Mutating an antibody Fv against a cyanobacterial tetratricopeptide repeat protein

The target was a tetratricopeptide repeat protein from Cyanobacteriota, or possibly one domain of it.

Target sequence: MQGDQNCYESHEWNWQLYTKTGNQRMQANLYQEAQQAYQQAVDLAKSLLSQAKHTATHPDAIHVYVVSCHNLADCFLAMGDARQAEAILQQAYTEIIDTMNQSSFSKDLRFEALKALKIASCEMHSFYQQQNQLTSANKVMQDAIASAKVFLAQFQIQQIYP

Starting Fv: VH: EVQLVESGGGLVQPGGSLRLSCAASGLDFDYAEMSWVRQAPGKGLEWVSVFLYRGYTDNADSVKGRFTISRDNSKNTLYLQMNSLRAEDTAVYYCARHSHTGYVDVWGQGTTVTVSS VL: DIQMTQSPSSLSASVGDRVTITCRASQSIYSYLNWYQQKPGKAPKLLIYAASKLQSGVPSRFSGSGSGTDFTLTISSLQPEDFAIYYCQEDLFFTSFVTFGPGTKVDIK

The two are predicted to dock like this:
Amino acid sequence: MQGDQNCYESHEWNWQLYTKTGNQRMQANLYQEAQQAYQQAVDLAKSLLSQAKHTATHPDAIHVYVVSCHNLADCFLAMGDARQAEAILQQAYTEIIDTMNQSSFSKDLRFEALKALKIASCEMHSFYQQQNQLTSANKVMQDAIASAKVFLAQFQIQQIYP
Amino acid sequence: EVQLVESGGGLVQPGGSLRLSCAASGLDFDYAEMSWVRQAPGKGLEWVSVFLYRGYTDNADSVKGRFTISRDNSKNTLYLQMNSLRAEDTAVYYCARHSHTGYVDVWGQGTTVTVSS
Amino acid sequence: DIQMTQSPSSLSASVGDRVTITCRASQSIYSYLNWYQQKPGKAPKLLIYAASKLQSGVPSRFSGSGSGTDFTLTISSLQPEDFAIYYCQEDLFFTSFVTFGPGTKVDIK
Repeated sequence: MQGDQNCYESHEWNWQLYTKTGNQRMQANLYQEAQQAYQQAVDLAKSLLSQAKHTATHPDAIHVYVVSCHNLADCFLAMGDARQAEAILQQAYTEIIDTMNQSSFSKDLRFEALKALKIASCEMHSFYQQQNQLTSANKVMQDAIASAKVFLAQFQIQQIYP
Repeated sequence: EVQLVESGGGLVQPGGSLRLSCAASGLDFDYAEMSWVRQAPGKGLEWVSVFLYRGYTDNADSVKGRFTISRDNSKNTLYLQMNSLRAEDTAVYYCARHSHTGYVDVWGQGTTVTVSS
Repeated sequence: DIQMTQSPSSLSASVGDRVTITCRASQSIYSYLNWYQQKPGKAPKLLIYAASKLQSGVPSRFSGSGSGTDFTLTISSLQPEDFAIYYCQEDLFFTSFVTFGPGTKVDIK
């Protein structure tokens, strides 16, 4: 067997545990406990994503991070805290855009961030519609589409040798 | 460790309805992205419907308006409601779990739907 | 809409032969292409993802290559258990979900 430590697998196991705990607490309407568990899941998912960025492995880590942020947003909304829900949805969206646009990250990770952009932008659009912020809802979708087009154009140019 | 078991296939007349079920185990169903893929006798694989994370869904044009994918998280079960069935819907229907990156990493054994007079 | 084609539609080869199957997309899908093997009466099985990455547990005689629109699955030395149908599949899915190729049947002589 490999003798190397695998910190990623350990953090992923704990991420699953905190996510499951958060879900159980949400179903029991224990929102403060759910929030604490989901916050731990977000912190672990950020650590997983940081490792994926550094090692150029596990490009799916961006999806784990986005899922964790969305769970915490759901919890804040159940608590009536729309401001914190917005903040964590924005945090996920910003992380996706930053990951897509960082040329030093692996191509696989950047493309997985592009895939995550579709769902994250839909979530923010839905949130702003529910908050009756229709200008913000439209702007999120327009900005996401523009970001995706710019990203894909960069890879077309790079794949065509001049 | 992850298992998908389809059920609900059978013989049905044209214009009829059928509901397929896919029981999932060994995965966190709330975060799974799952689809139905069908294979007509002697033909290739055809994507039919998908249930994405956060409940966004899409259907192939050939079944749009007739088929509805849904999920019951309390039962760890994915459904495909098939209405207005036609002879060309005759196929083996597979339940599929997608990785976070999009490829299918787990397939069920399939359930057979036969649409015949 | 992305259209996928495969060639050949079928082939026959001897054990030990090198077998090459191609897949073409109607527009660039970069490296978002997967390969599946399906044996008679069985569900498909993932072989290759991201054009060239070998799934865990898949024998090293299988390899994938290509990017953009043209992709290749290679079996370096065909074995009796490789008798199957092989499907390519795109998963770029920013604008649409997934599309399978029509399949390539590999028969052993």

The site was mostly helical. It offered hydrophobic side chains (Val67, Phe111, Leu114, Ile119) among acids (Asp74, Asp108, Glu112, Glu123), lysines (Lys115, Lys118) and amides (Asn23, Gln27, Asn71), plus a loop from Ile157 to Tyr161. All structures and binding effects here were computed, not measured.

Binder residues are marked heavy or light, and all others belong to the target. Numbering runs sequentially along each chain, not by an antibody scheme. Each step was compared with the parent, meaning the best design up to that point.

1. Light T95S removed a methyl group from a CDR-L3 threonine that had no lasting contact with the target. The variant was predicted to be a stronger binder and became the parent. The serine made no lasting contact either, so the contacts did not explain the gain.

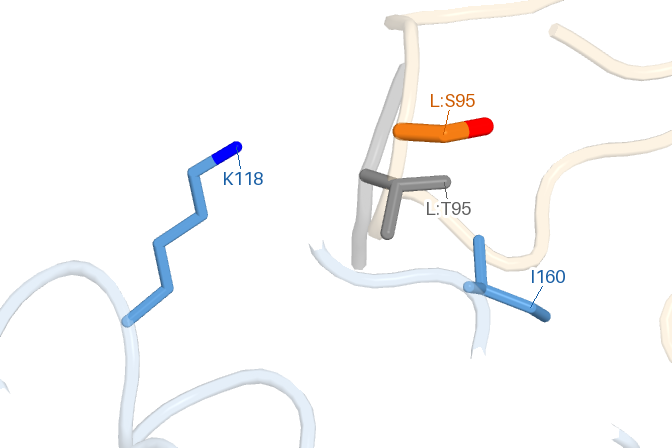
Light T95S with target Lys118 and Ile160, showing the old side chain in gray, the new one in orange and target residues in blue. These views use one predicted model apiece and draw its polar contacts as dashes; a bond that most other predictions lack is treated as absent in the text.

2. Heavy T101K came with light S95A. Heavy Thr101, in CDR-H3, lay against Glu112 and hydrogen-bonded to Lys115 through its backbone, while light Ser95 had no regular partner. With both mutations, the Fv was predicted to bind far less tightly, and the parent stayed. No reliable bound arrangement emerged. A lysine beside Lys115 may have been repelled, but neither mutation was tried alone.

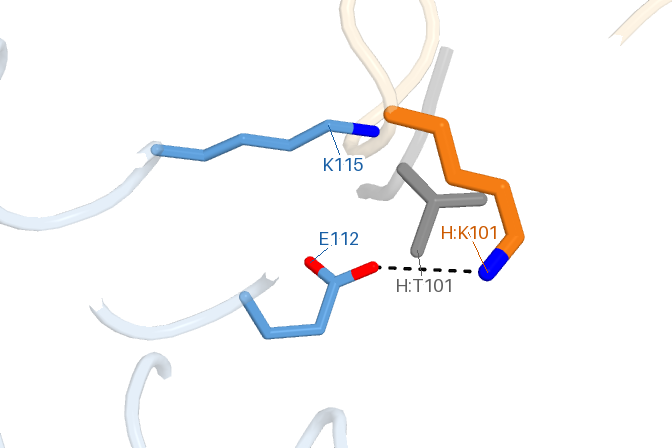
Heavy T101K with target Glu112 and Lys115.

3. Heavy Y31N/H100F changed CDR-H1 and CDR-H3. Heavy Tyr31 touched Thr19 and Val67 and hydrogen-bonded to Asn71, whereas heavy His100 only grazed His63 and Glu112. Modelling estimated that the pair boosted binding, and both were kept. Heavy Asn31 retained Val67, and heavy Phe100 settled against Trp15, His63, Val64 and Val67. Heavy Thr101 also reached Asp60, while light Tyr32 lost Lys115. Better burial of a largely nonpolar patch was a plausible reason, though the credit belonged to the pair.

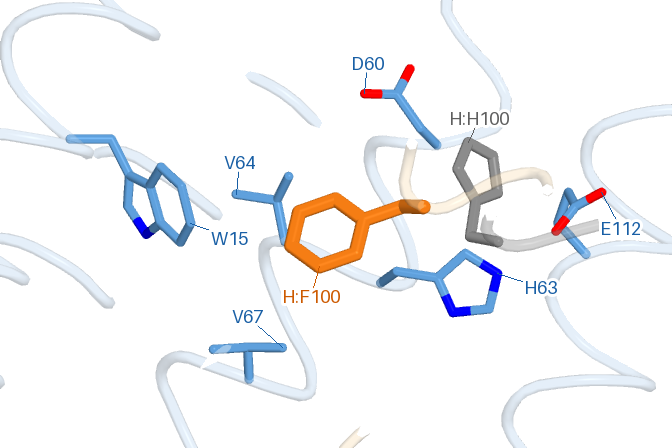
Heavy H100F with target Trp15, Asp60, His63, Val64, Val67 and Glu112.

4. Heavy H98E put an acid at the base of CDR-H3, where the histidine had no consistent target contact. Introducing it decreased predicted affinity, so it was dropped. The glutamate found no partner, and light Tyr30 lost Lys107. The effect was presumably indirect, perhaps through loop shape.

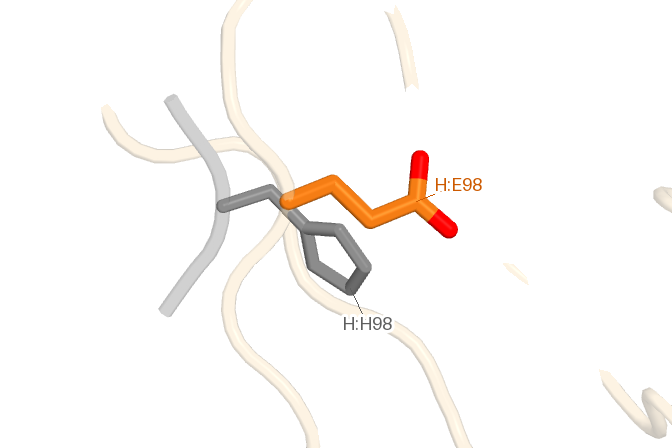
Heavy H98E, with no target residue near enough to draw.

5. Heavy Y53L was combined with light D91L. Heavy Tyr53, in CDR-H2, rested on Val67, His70 and Ile119 and hydrogen-bonded to His70; light Asp91, in CDR-L3, made a backbone hydrogen bond to Lys115. The computed outcome for target engagement was a large loss, and the parent stood. The variant could not be placed with confidence. Leucine offered neither the tyrosine's ring and hydroxyl nor a charge to complement Lys115, and either loss could have mattered.

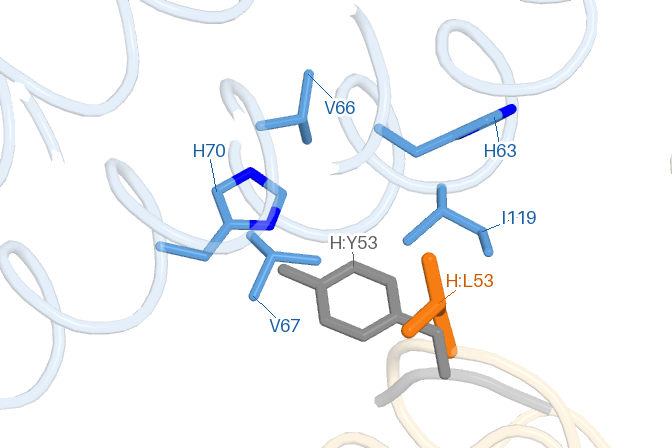
Heavy Y53L, laid onto the parent's pose, with target His63, Val66, Val67, His70 and Ile119.

6. Heavy L52Y enlarged a CDR-H2 residue that had no stable hold on the target. This variant was predicted to be a much weaker binder and was discarded. Its binding geometry was uncertain. The larger ring may have crowded the interface or displaced neighbouring heavy Tyr53 and heavy Arg54.

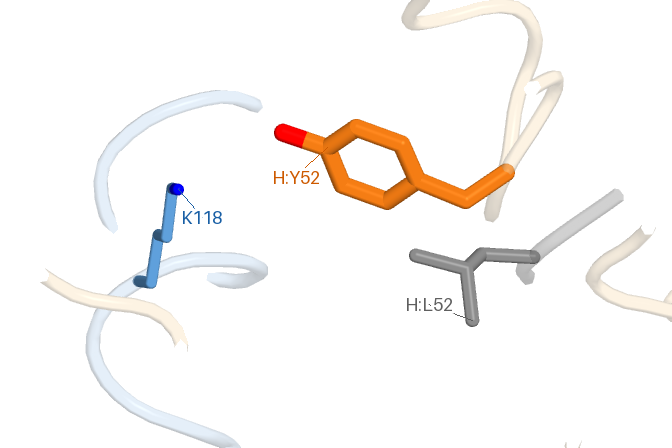
Heavy L52Y with target Lys118.

7. Heavy Y56I/F100N replaced two aromatics. Heavy Tyr56, in CDR-H2, touched Ile119 and hydrogen-bonded to Glu123, and heavy Phe100 covered Trp15, His63, Val64 and Val67. With this pair, the modelled Fv appeared to bind far less tightly, so neither was kept. No dependable complex resulted. Isoleucine could not supply the hydroxyl, and asparagine probably suited the nonpolar patch poorly, but their shares of the loss were unknown.

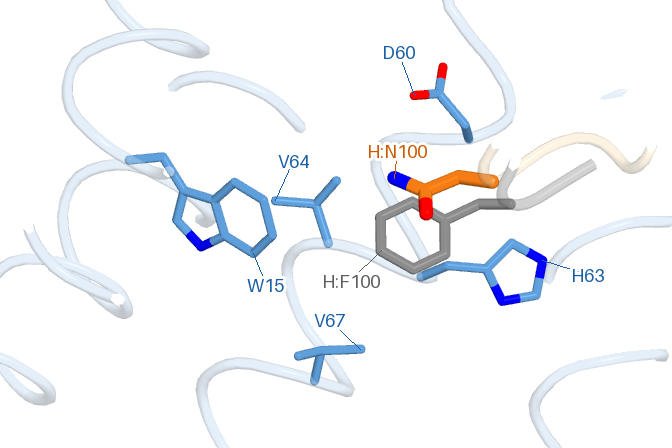
Heavy F100N, laid onto the parent's pose, with target Trp15, Asp60, His63, Val64 and Val67.

8. Light F93S/F94M/F97K replaced three CDR-L3 phenylalanines. In the parent, light Phe93 leaned on Lys115, and the other two had no persistent contact. Modelling estimated that the set boosted binding, and it was carried forward. Light Met94 lay against Leu114, Lys115 and Tyr161, with a backbone hydrogen bond to Lys118; the other new residues found no regular partners. Light Tyr30 hydrogen-bonded to Asp108, light Lys53 formed a salt bridge with it, and light Tyr32 regained Lys115. In exchange, heavy Phe100 lost Val67, light Tyr30 lost Phe155, and light Tyr32 lost its bond to the Asp108 backbone. A less bulky, more flexible loop may have seated better, although no single mutation was isolated.

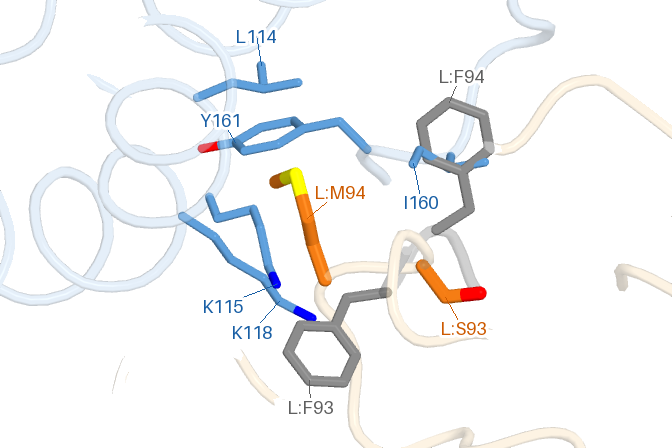
Light F93S/F94M, with the old binder laid onto the new pose, beside target Leu114, Lys115, Lys118, Ile160 and Tyr161.

9. Heavy S99T/T101S in CDR-H3 came with light S96F in CDR-L3. Of the old residues, only heavy Thr101 consistently engaged the target, at Asp60, Glu112 and Lys115. Introducing the three increased predicted affinity, giving a new parent. Heavy Ser101 hydrogen-bonded to Glu112 and kept the backbone bond to Lys115, light Phe96 met Lys118, and heavy Thr99 had no lasting contact. Heavy Asp28 and heavy Asp30 reached Asn23, and heavy Leu52 reached Ile119, while heavy Tyr53 lost its packing against His70 and heavy Phe100 lost Val64. The added polar contacts may have helped.

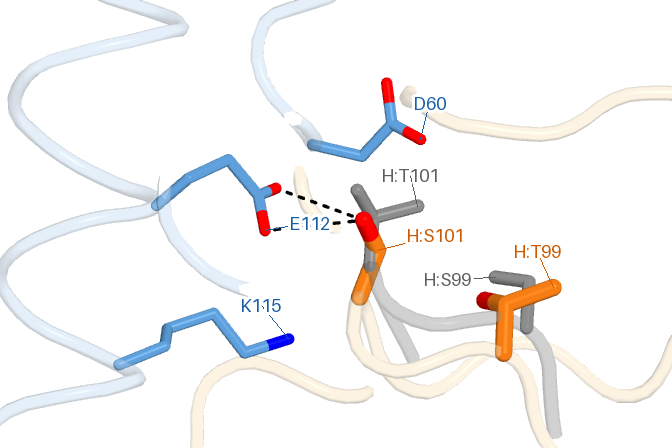
Heavy S99T/T101S with target Asp60, Glu112 and Lys115.

10. Light S31K added a positive charge in CDR-L1, where the serine had no regular partner. The computed outcome for engagement was essentially no change, and the parent stayed. The lysine formed a salt bridge with Asp108, but light Leu92 lost Ile160 and light Met94 lost its packing against Lys118. Those losses, or the cost of desolvating the charges, may have cancelled the benefit.

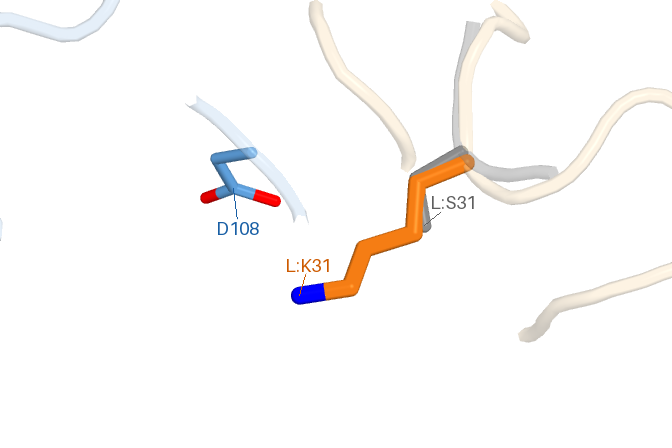
Light S31K with target Asp108.

11. Light Y32L/S93R changed CDR-L1 and CDR-L3. Light Tyr32 touched Phe111, Glu112 and Lys115 and hydrogen-bonded to the Glu112 side chain and backbone; light Ser93 just brushed Ile160. The variant was predicted to be about as effective a binder and was not adopted. Light Leu32 kept Phe111 and Lys115, light Arg93 found no steady partner, and light Met94 no longer rested on Lys118. The tyrosine's hydrogen bonds therefore seemed dispensable.

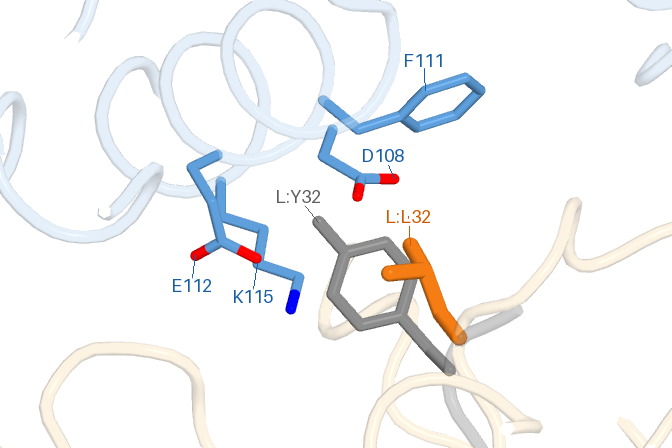
Light Y32L with target Asp108, Phe111, Glu112 and Lys115.

12. Light Y32E put an acid in place of that same tyrosine, which lay against Phe111, Glu112 and Lys115. With it, the modelled Fv appeared to bind about as tightly, and the parent remained. The glutamate formed a salt bridge with Lys115 but sat near the like-charged Glu112. Heavy Asp30 lost Asn23, light Asp91 lost its backbone bond to Lys115, and light Leu92 lost Ile160. The new attraction probably just offset these costs.

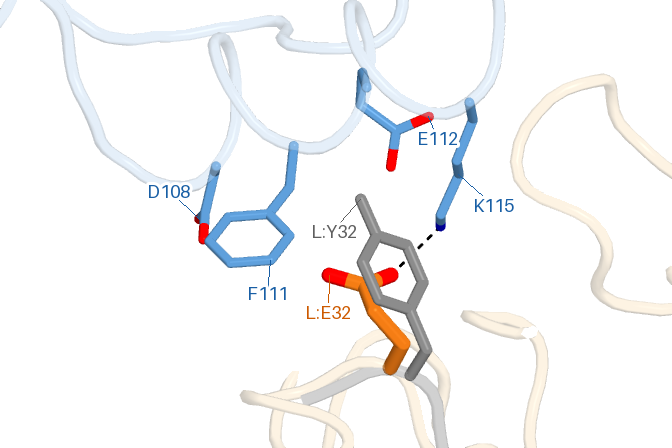
Light Y32E with target Asp108, Phe111, Glu112 and Lys115.

13. Light F96S restored the original serine, removing the ring that lay on Lys118. Modelling estimated that binding hardly changed, and the phenylalanine stayed. The serine made no lasting contact; heavy Tyr53 regained its packing against His70, while heavy Asp30 lost Asn23 and heavy Leu52 lost Ile119. This suggested that the gain in step 9 came mainly from one or both heavy mutations.

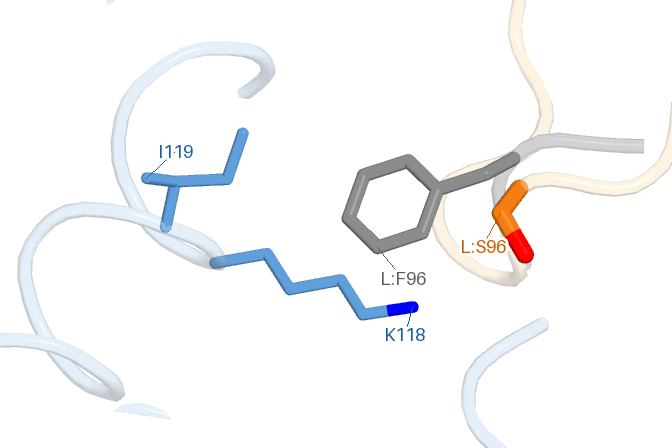
Light F96S with target Lys118 and Ile119.

14. Heavy D30Y replaced a CDR-H1 aspartate that touched Asn23. Introducing it increased predicted affinity, and it was kept. The tyrosine spanned Asn23 and Gln27, and neighbouring heavy Asn31 gained a hydrogen bond to Asn71. A broad, neutral ring likely suited these uncharged amides better than a short acid did.

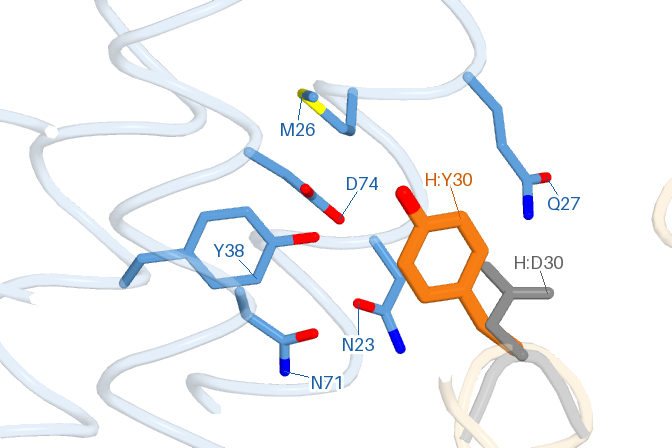
Heavy D30Y with target Asn23, Met26, Gln27, Tyr38, Asn71 and Asp74.

15. Heavy Y30I/S101T replaced the tyrosine on Asn23 and Gln27 and the serine bonded to Glu112 and Lys115. The computed outcome for engagement was a loss, so the parent stood. Heavy Ile30 reached only Asn23. Heavy Thr101 touched Asp60 and Glu112 and kept the backbone bond to Lys115, but lacked the hydrogen bond to Glu112. Heavy Asn31 lost its bond to Asn71, and heavy Leu52 lost Ile119. Added packing by heavy Tyr53 on His70 and heavy Phe100 on Trp15 and Val64 apparently did not compensate, and either mutation could have been responsible.

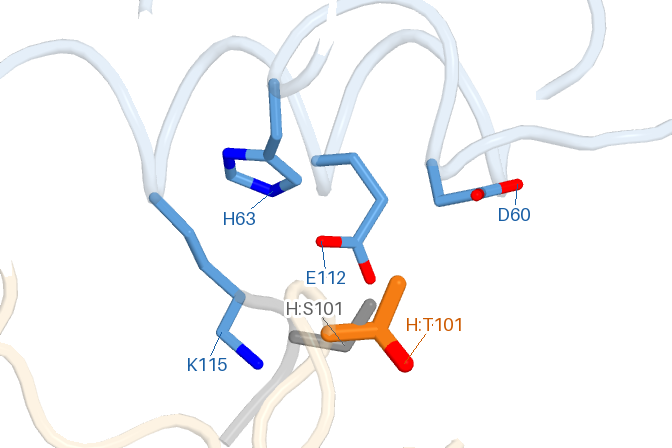
Heavy S101T with target Asp60, His63, Glu112 and Lys115.

The best design came from step 14 and carried heavy D30Y/Y31N/S99T/H100F/T101S and light F93S/F94M/T95S/S96F/F97K. It was predicted to bind far better than the starting Fv, with a confidently modelled interface.

Final Fv: VH: EVQLVESGGGLVQPGGSLRLSCAASGLDFYNAEMSWVRQAPGKGLEWVSVFLYRGYTDNADSVKGRFTISRDNSKNTLYLQMNSLRAEDTAVYYCARHTFSGYVDVWGQGTTVTVSS VL: DIQMTQSPSSLSASVGDRVTITCRASQSIYSYLNWYQQKPGKAPKLLIYAASKLQSGVPSRFSGSGSGTDFTLTISSLQPEDFAIYYCQEDLSMSFKVTFGPGTKVDIK

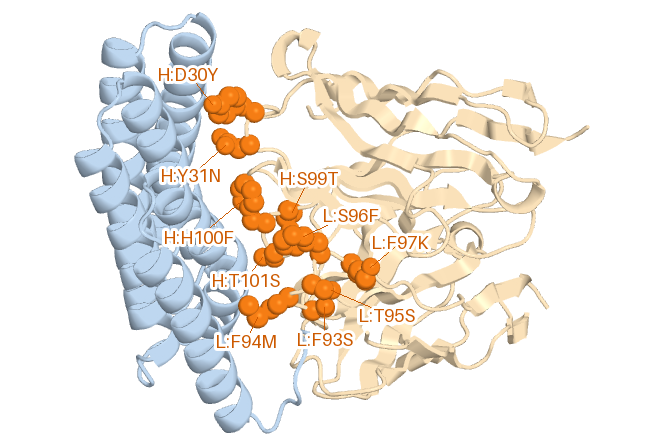
The whole final complex, with the target in pale blue, the binder in pale orange and side chains that differ from the start as orange spheres.

On the heavy chain, the predictions favored aromatics supported by small polar residues. Heavy Tyr30 covered Asn23 and Gln27, heavy Phe100 covered His63 and Val67, and heavy Tyr53 and heavy Tyr56 both met Ile119 while bonding to His70 and Glu123, respectively. Heavy Asn31 and heavy Ser101 supplied hydrogen bonds to Asn71 and Glu112. Heavy Arg54 paired with Asp74 and Glu123, though it was never varied.

On the light chain, the favored design placed an acid, light Asp91, against Lys115 and a flexible hydrophobe, light Met94, against Leu114 and Tyr161. Serine was preferred over threonine at light 95, while light 31, 32 and 96 tolerated the alternatives tried. Many of these preferences rested on grouped mutations.

The predictions disfavored tyrosine at heavy 52, glutamate at heavy 98, and combinations that put lysine at heavy 101 or stripped the aromatics from heavy 30, 53, 56 or 100 or the acid from light 91. New salt bridges from light 31 or 32 brought no predicted gain.